A lone tryptophan sat at this site, the only one in the target, a single-stranded DNA binding protein from Nitzschia (the sequence may cover just one domain). Around it lay strands bearing aliphatic and aromatic side chains, flanked by an acidic loop and a loop with neighbouring isoleucines. The binder was a nanobody, numbered here sequentially along its chain. Nothing was made or tested in a lab, so every structure and binding effect below is a prediction.

Target sequence: MVKINLFSGSIKILEDSYHSLVTKDYKIIIAPASIIYQKQCKQISIIVWKHLEYQKHLKDRFFVSNKYLLVEGYLSFKNQAIISNMPKKKKHLVLKITKAYEIYKPF

Starting nanobody: EVQLQASGGGLVQAGGSLRLSCAASRSIENFLSLGWYRQAPGKQRELVASIIIFVGTIYPDSVKGRFAISRDNAENTVYLQMNSLKPEDTAVYYCNTRIGRYSEFWGQGTQVTVSS

Computed backbone of the complex, before any changes:
């Protein structure tokens, strides 16, 4: 049996991202976000492991406050949150993004 | 503001070991990343090891299997265990932490010298 935690959906970036690690080959971008399909938003944390040469389409400007993205990636639960204004919880939903496209606010 | 104090450097023969410590002035439990960098004379500063929230530990190939980063939240301290040291590991070692989008802090360096 194969476990697949695939996600595809629209998100809103809640706060400007930061580059937690930058090397010559890749960078790791982390930001707080919410899933915005319904009136009840689900808050998540996103991780982008961007390969600098092969994933230039993942623009830094996508990961700033109030941007809306259509994304694909993998979901997991983690014990820590990265959002400074979010209520602290022991487990948080984390989305590792593999694809992202800028969109206008869907509502 | 976070103050970082790195220590534990020194002179060691090739094949030896050292353990670096980086004491933080605040709790490190919620830091987004904790890391060690080094800079040899005439070279750019390079990553040696990092603990990144949600990602885990990161090592470049040059130290993988020889170096290990760890932390002790009760002591607010980050460690770098360096084993099987080589002369090319000679550098000033710096600890670094990030706690937010604009909150990155660096410690003062500690010299590591590995003799043949």
């Amino acid at each position: 049996m194969v476990k697949i935690n695939l996600f595809s959906g629209s998100i809103k970036i809640l706060e400007d991202s930061y580059h937690s690690l930058v090397t010559k080959d890749y960078k790791i971008i982390i930001a707080p976000a919410s899933i915005i399909y319904q009136k009840q938003c689900k808050q998540i944390s996103i991780i982008v492991w961007k390969h600098l040469e092969y994933q230039k389409h993942l623009k830094d400007r996508f990961f700033v406050s109030n941007k809306y993205l259509l994304v694909e990636g993998y979901l997991s639960f983690k014990n820590q949150a990265i959002i400074s204004n979010m209520p602290k919880k022991k487990k948080h939903l984390v989305l590792k993004i593999t694809k992202a496209y800028e969109i206008y606010k869907p509502f | 503001e976070v103050q970082l104090q790195a220590s534990g450097g020194g002179l060691v023969q090739a094949g030896g070991s050292l353990r670096l410590s980086c004491a933080a002035s605040r709790s490190i439990e919620n830091f987004l990343s904790l890391g060690w960098y080094r800079q040899a004379p005439g070279k750019q500063r390079e990553l040696v090891a990092s603990i990144i929230i949600f990602v885990g530990t990161i090592y470049p190939d040059s130290v993988k299997g020889r170096f290990a980063i760890s932390r002790d939240n009760a002591e607010n301290t980050v460690y770098l265990q360096m084993n099987s040291l080589k002369p090319e590991d000679t550098a000033v070692y710096y600890c670094n932490t990030r706690i937010g989008r604009y909150s990155e802090f660096w410690g003062q360096g500690t010299q590591v010298t590995v003799s043949s």

In the starting model, the binder's CDR2 lay across the target's strands, with Val55 and Ile58 against that tryptophan, Trp49. CDR1 reached the target's Tyr18, Gln80 and Ile82, while CDR3 met Tyr18 and the acidic loop around Glu15. A script chose the edits, and each step was made on, and compared with, the current lead, meaning the best design up to that point.

Once the first edit, Phe54Ser in CDR2, was made, the predicted interaction was undermined. The phenyl ring had rested against the target's Ser45, Ile47, Lys78, Ile82 and Val94, and with serine the binder could not be placed reliably. A small polar side chain probably left too much of that largely nonpolar patch uncovered.

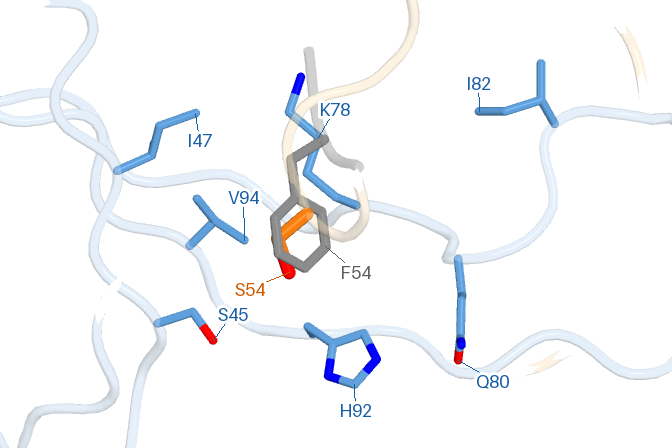
Phe54Ser near the target's Ile47, Lys78 and Val94, with the old side chain in gray, the new one in orange and target residues in blue. In every panel, a dashed line is a polar contact in that particular model; a bond that most other predictions lack is treated as absent in the text.

With Glu29Gly in CDR1 and Phe54Leu together, the modelled hold stayed about the same. Glu29's backbone hydrogen bond to the target's Gln80 gave way to a faint contact with Ser84. Leu54 settled against the target's Gln80, His92 and Val94, and the binder's Phe31 picked up Ile83. Leucine apparently kept enough hydrophobic bulk in this pairing, but neither edit was carried forward.

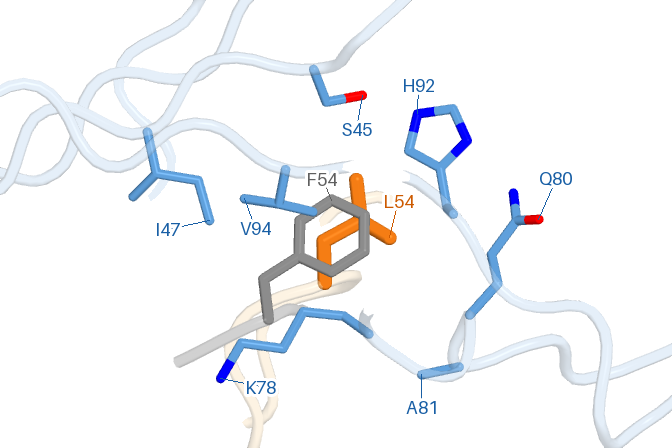
Phe54Leu with the target's Gln80, His92 and Val94.

The Ile52Leu variant lost predicted affinity. This CDR2 isoleucine had leaned on the target's Leu21, and the variant had no dependable binding position. The two side chains are isomers, so the spot seemed sensitive to shape as well as hydrophobicity.

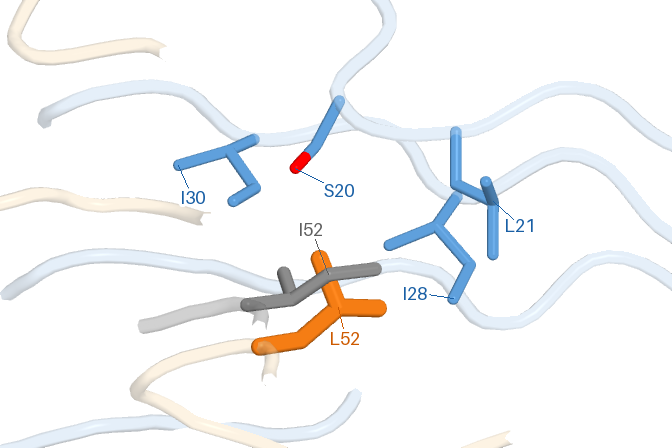
Ile52Leu beside the target's Leu21, Ile28 and Ile30.

When Ile52Asn and Arg101Glu were introduced together, the computed interaction weakened, and the docking became uncertain. The first edit put a polar amide where isoleucine had met the target's Leu21. The second reversed the charge of a CDR3 residue that had lain along the target's Glu15 to Tyr18 and formed a salt bridge with Glu15. Either could have been responsible.

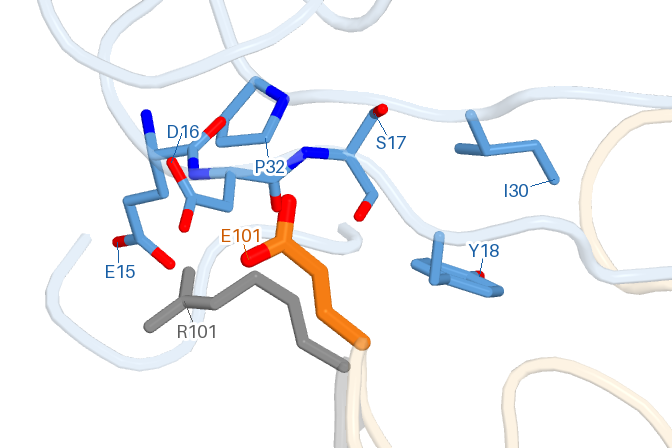
Arg101Glu, overlaid on the earlier pose, with the target's Glu15, Asp16 and Tyr18.

With Ser33Lys in CDR1, the binder's grip was predicted to loosen. Serine had only grazed the target's Ser20, and the lysine version found no trustworthy placement. There may have been too little room for a long, charged side chain.

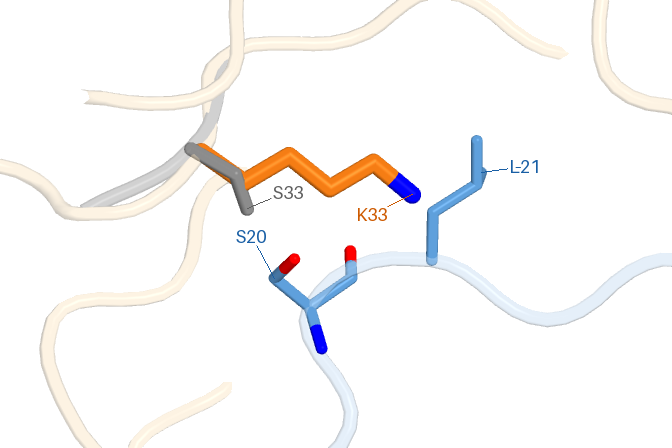
Ser33Lys, overlaid on the earlier pose, near the target's Ser20 and Leu21.

The Arg98Leu variant also lost computed affinity. Arg98, in CDR3, had rested on the target's Tyr18, and no clear binding mode survived the edit. Arginine can lay its long chain and flat, charged tip against an aromatic ring, which leucine presumably could not imitate.

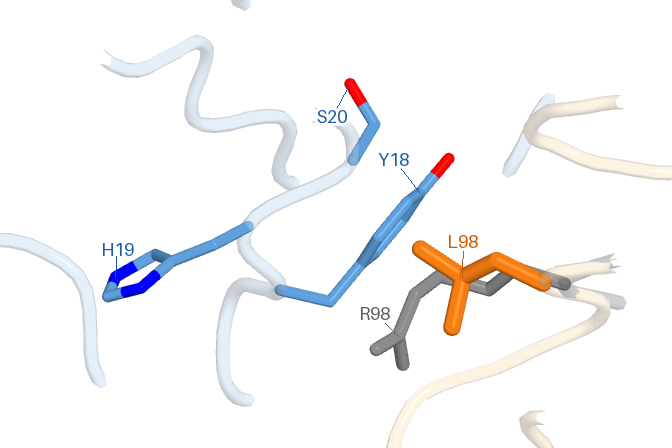
Arg98Leu, overlaid on the earlier pose, beside the target's Tyr18 and His19.

Once Ile51Leu was made in CDR2, the predicted interaction was strengthened. Isoleucine had made no consistent contact, whereas leucine reached the target's Ile82. The binder shifted its position, and its framework residue Arg71 met Ile82 too. Branching farther from the backbone may have suited this hydrophobic loop. This design became the current lead.

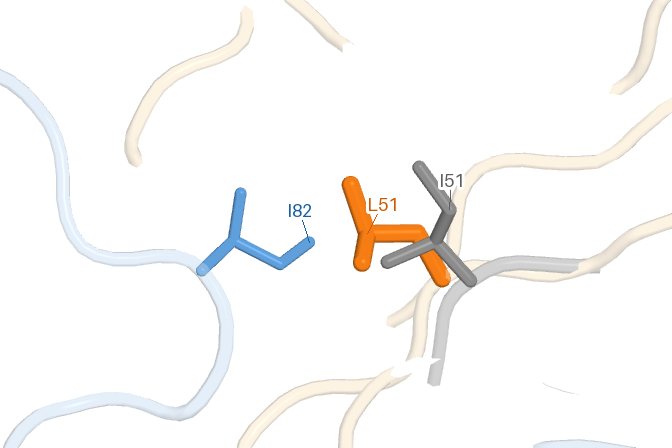
Ile51Leu with the target's Ile82.

With Ser50Arg in CDR2, the modelled hold loosened. Serine had no regular partner on the target, yet the arginine variant could not be docked convincingly. No lost side-chain contact explained this, though crowding by the much larger residue was plausible.

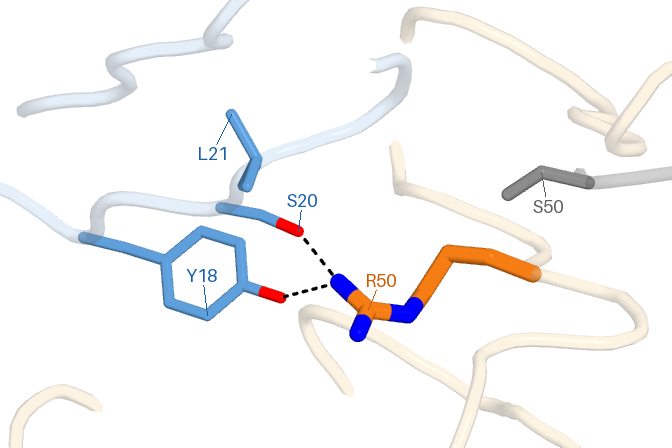
Ser50Arg near the target's Tyr18, Ser20 and Leu21.

The variant combining Ile58Val and Arg101Leu lost predicted affinity, and its placement was unreliable. Ile58 had touched the target's Leu21 and Trp49, while Arg101 in the current lead lay against Tyr18 and formed a salt bridge with Asp16. Leucine cannot pair with an acid, which made it a likely culprit, although the edits were not separated.

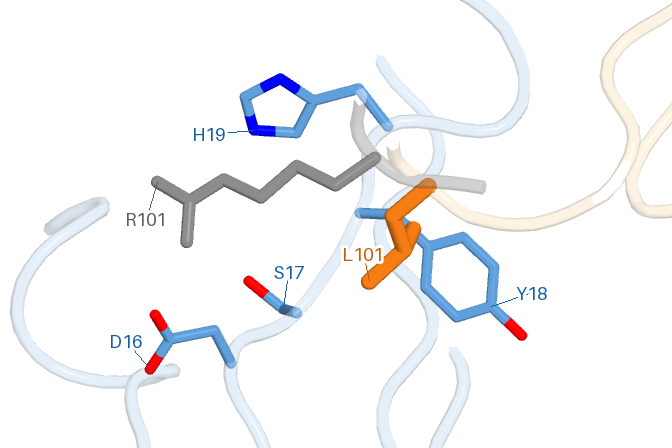
Arg101Leu, overlaid on the earlier pose, with the target's Asp16 and Tyr18.

After Leu34Val in CDR1, the computed interaction was essentially preserved. Neither side chain touched the target consistently, and the binder's Arg71 lost its contact with the target's Ile82. With no clear gain, the current lead kept its leucine.

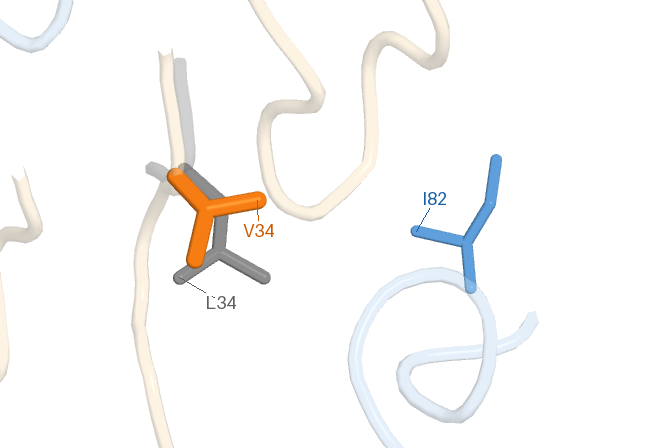
Leu34Val and the target's Ile82.

With Ile58Val and Arg101Lys together, the binder's hold was predicted to tighten. Val58 kept the target's Leu21 and traded Trp49 for Ile28. Lys101 still touched Asp16, but its salt bridge went to Glu15. The binder's Ser33 gained a hydrogen bond to the target's His19, which Ile52 also reached. On the other side of the ledger, Arg71 left Ile82, and the binder's Asp61 came near the like-charged target residue Asp25.

Both edits entered the current lead. Since valine had also been present in the Arg101Leu variant, the contrast favored lysine over leucine at 101, probably for its charge. It did not show whether valine itself helped.

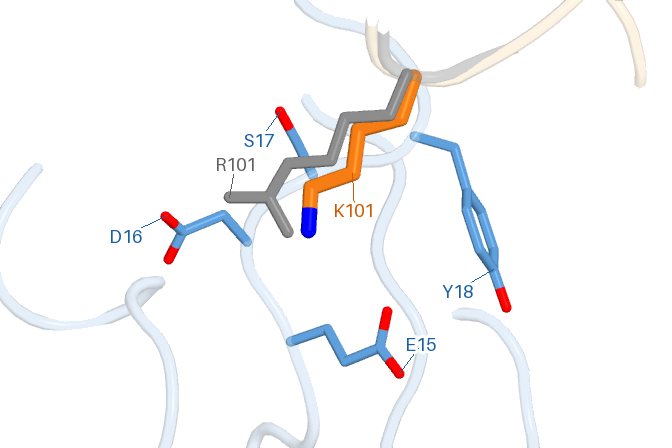
Arg101Lys, with the old binder overlaid on the new pose, beside the target's Glu15 and Asp16.

The variant carrying Phe54Leu and Arg98Phe lost a great deal of predicted affinity and had no credible placement. Phe54 had been contacting the target's Ser45, Lys78, His92 and Val94, and Arg98 had been against His19. The earlier tolerance of Leu54 cast suspicion on the loss of arginine, but that was a different background, so the blame remained uncertain.

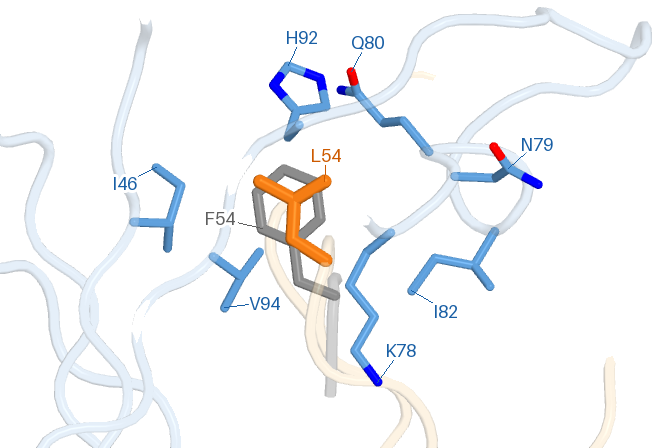
Phe54Leu among the target's Lys78, His92 and Val94.

Once Val58Phe was made, the modelled interaction was severely undermined. Valine had fitted against the target's Leu21 and Ile28, and phenylalanine left the binder's position unresolved. A spot that had accommodated isoleucine and valine was probably too tight for a rigid ring.

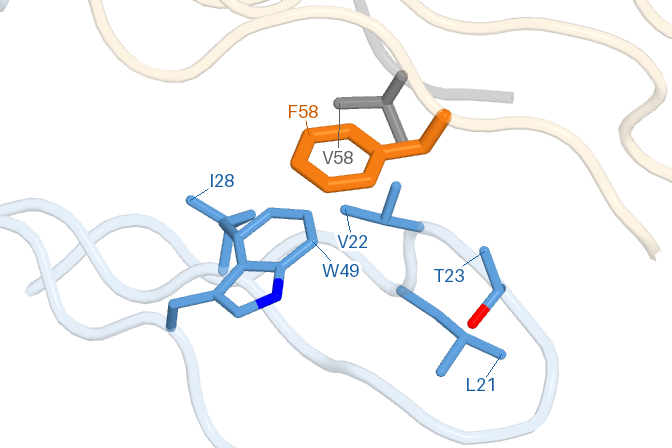
Val58Phe near the target's Leu21, Ile28 and Trp49.

With Leu51Tyr, the computed grip loosened. Leucine had by then been touching the target's Ile83, whereas tyrosine made no lasting contact. The binder's Lys101 also switched its salt bridge from Glu15 to Asp16. The larger, more polar ring seemed a poor match for the isoleucine loop.

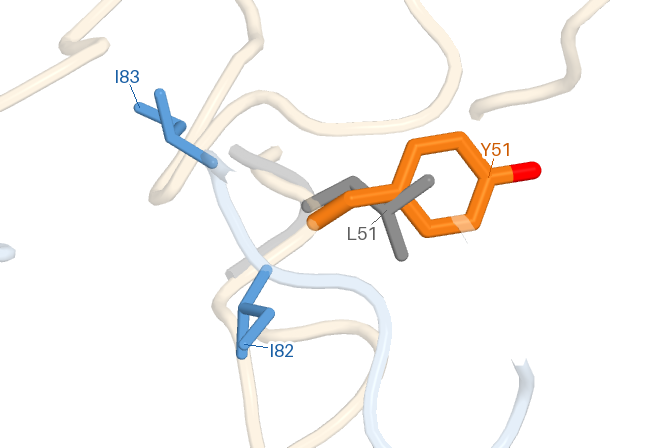
Leu51Tyr with the target's Ile82 and Ile83.

The Ile52Thr variant suffered a large drop in predicted affinity. Isoleucine had contacted the target's His19 and Leu21, and the threonine version could not be positioned with any assurance. Threonine keeps the branch near the backbone but is shorter and polar. Taken with the leucine result, this suggested that both isoleucine's shape and its nonpolar bulk mattered.

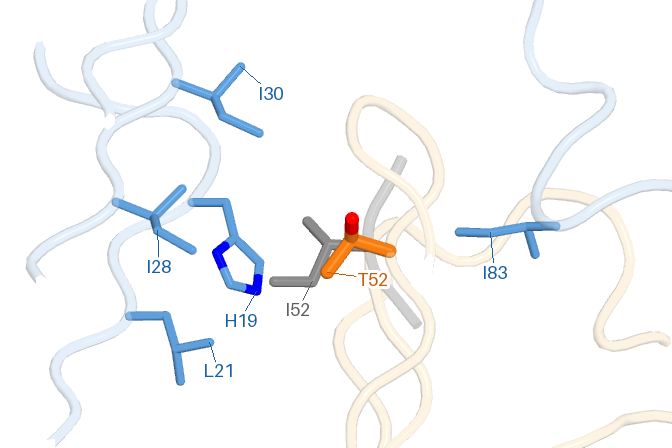
Ile52Thr, overlaid on the earlier pose, near the target's His19 and Leu21.

When Gly56Tyr was introduced in CDR2, the computed interaction was greatly weakened, and no dependable docking emerged. Glycine had no steady contact to lose. It can adopt backbone angles that strain other residues, so tyrosine may have distorted the loop carrying Phe54 and Val55, or simply got in the way.

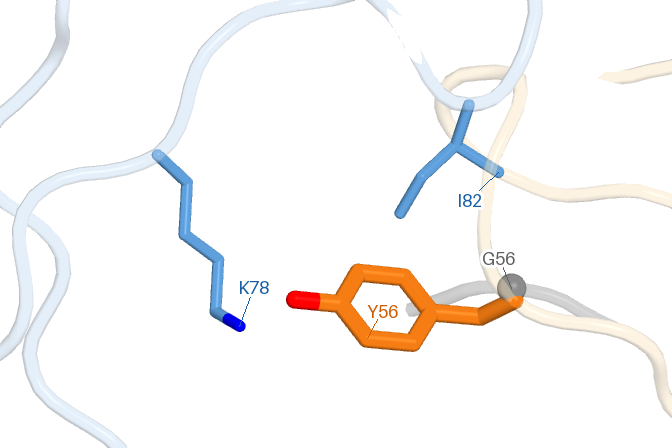
Gly56Tyr, overlaid on the earlier pose, near the target's Lys78 and Ile82.

With Phe31Pro in CDR1, the modelled hold tightened. Phenylalanine had only brushed the target's Ile83, while proline sat against both Ile82 and Ile83. The binder's Leu47 gained the target's Thr23, Arg98 regained Tyr18, and Phe54 exchanged Lys78 for Ile47, although Ser33 and Ile52 both let go of His19. Proline's compact ring may have fitted the isoleucines better while stiffening CDR1. The edit joined the current lead.

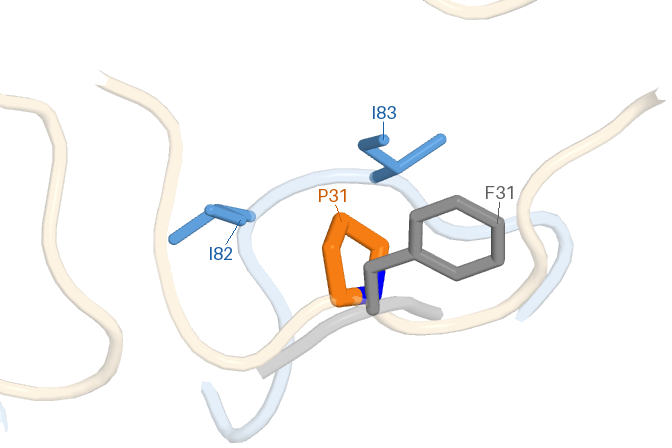
Phe31Pro with the target's Ile82 and Ile83.

The Leu34Val variant, tried on this new background, gained predicted affinity and became the current lead. Leu34 had come to touch the target's Ile82 and Ile83. Valine kept only Ile82, while the binder's Val55 picked up Trp49, so the shorter side chain may have let CDR2 seat better. An edit that had been neutral away from the target appeared to matter once its position was in contact.

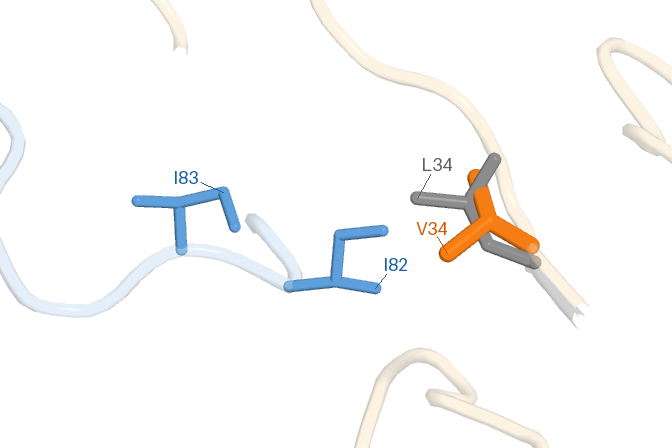
Leu34Val beside the target's Ile82 and Ile83.

Once Lys101Arg was made, the predicted interaction was undermined. Lysine had formed a salt bridge with the target's Glu15, hydrogen-bonded to the backbone of Asp16 and rested on Tyr18. Arginine kept only the Tyr18 contact. It had paired with these acids in earlier designs, so the preference for lysine probably reflected the geometry of this particular pose.

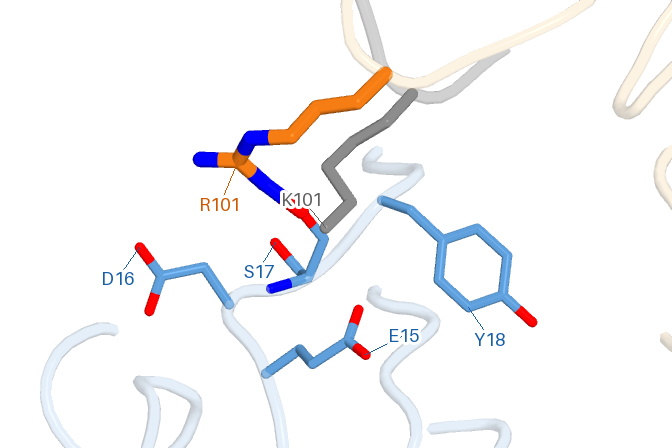
Lys101Arg with the target's Glu15, Asp16 and Tyr18.

The best design overall therefore carried Phe31Pro, Leu34Val, Ile51Leu, Ile58Val and Arg101Lys. It was predicted to bind far better than the starting nanobody, though its modelled interface was only moderately certain.

Final nanobody: EVQLQASGGGLVQAGGSLRLSCAASRSIENPLSVGWYRQAPGKQRELVASLIIFVGTVYPDSVKGRFAISRDNAENTVYLQMNSLKPEDTAVYYCNTRIGKYSEFWGQGTQVTVSS

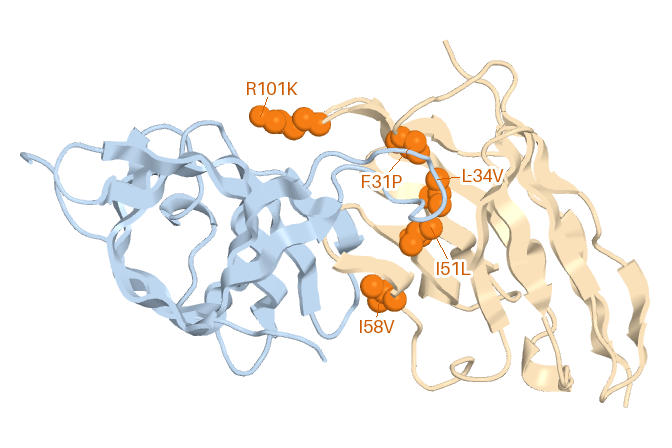
The whole final complex, with the target in pale blue, the binder in pale orange and the side chains that differ from the start as orange spheres.

For this target, the predictions favored a closely fitted hydrophobic CDR2 over the strands. That meant isoleucine at binder position 52 against the target's Leu21, and modest aliphatic residues at 55 and 58 around Trp49. Position 54 suited a large nonpolar side chain against the target's Ile47, His92 and Val94: phenylalanine was retained, and leucine was tolerated in one pairing.

At the target's Ile82 and Ile83 loop, the models favored the nonpolar group of binder residues Pro31, Val34 and Leu51, alongside Ile53. Framework residues Arg71 and Asn73 also met Ile83, with Asn73 hydrogen-bonding to Asn85. On the acidic flank, they favored the binder's Arg98 against Tyr18 and a positive charge at 101, best supplied in the final pose by lysine reaching Glu15.

The predictions argued against small polar residues at binder positions 52 and 54, even leucine at 52, and aromatic rings at 51 and 58. Variants that removed the positive charge at 98 or 101 all fared worse, though most carried a second edit. Bulky replacements for Ser33, Ser50 and Gly56 were also disfavored, so those positions looked best left small, even where they scarcely met the target.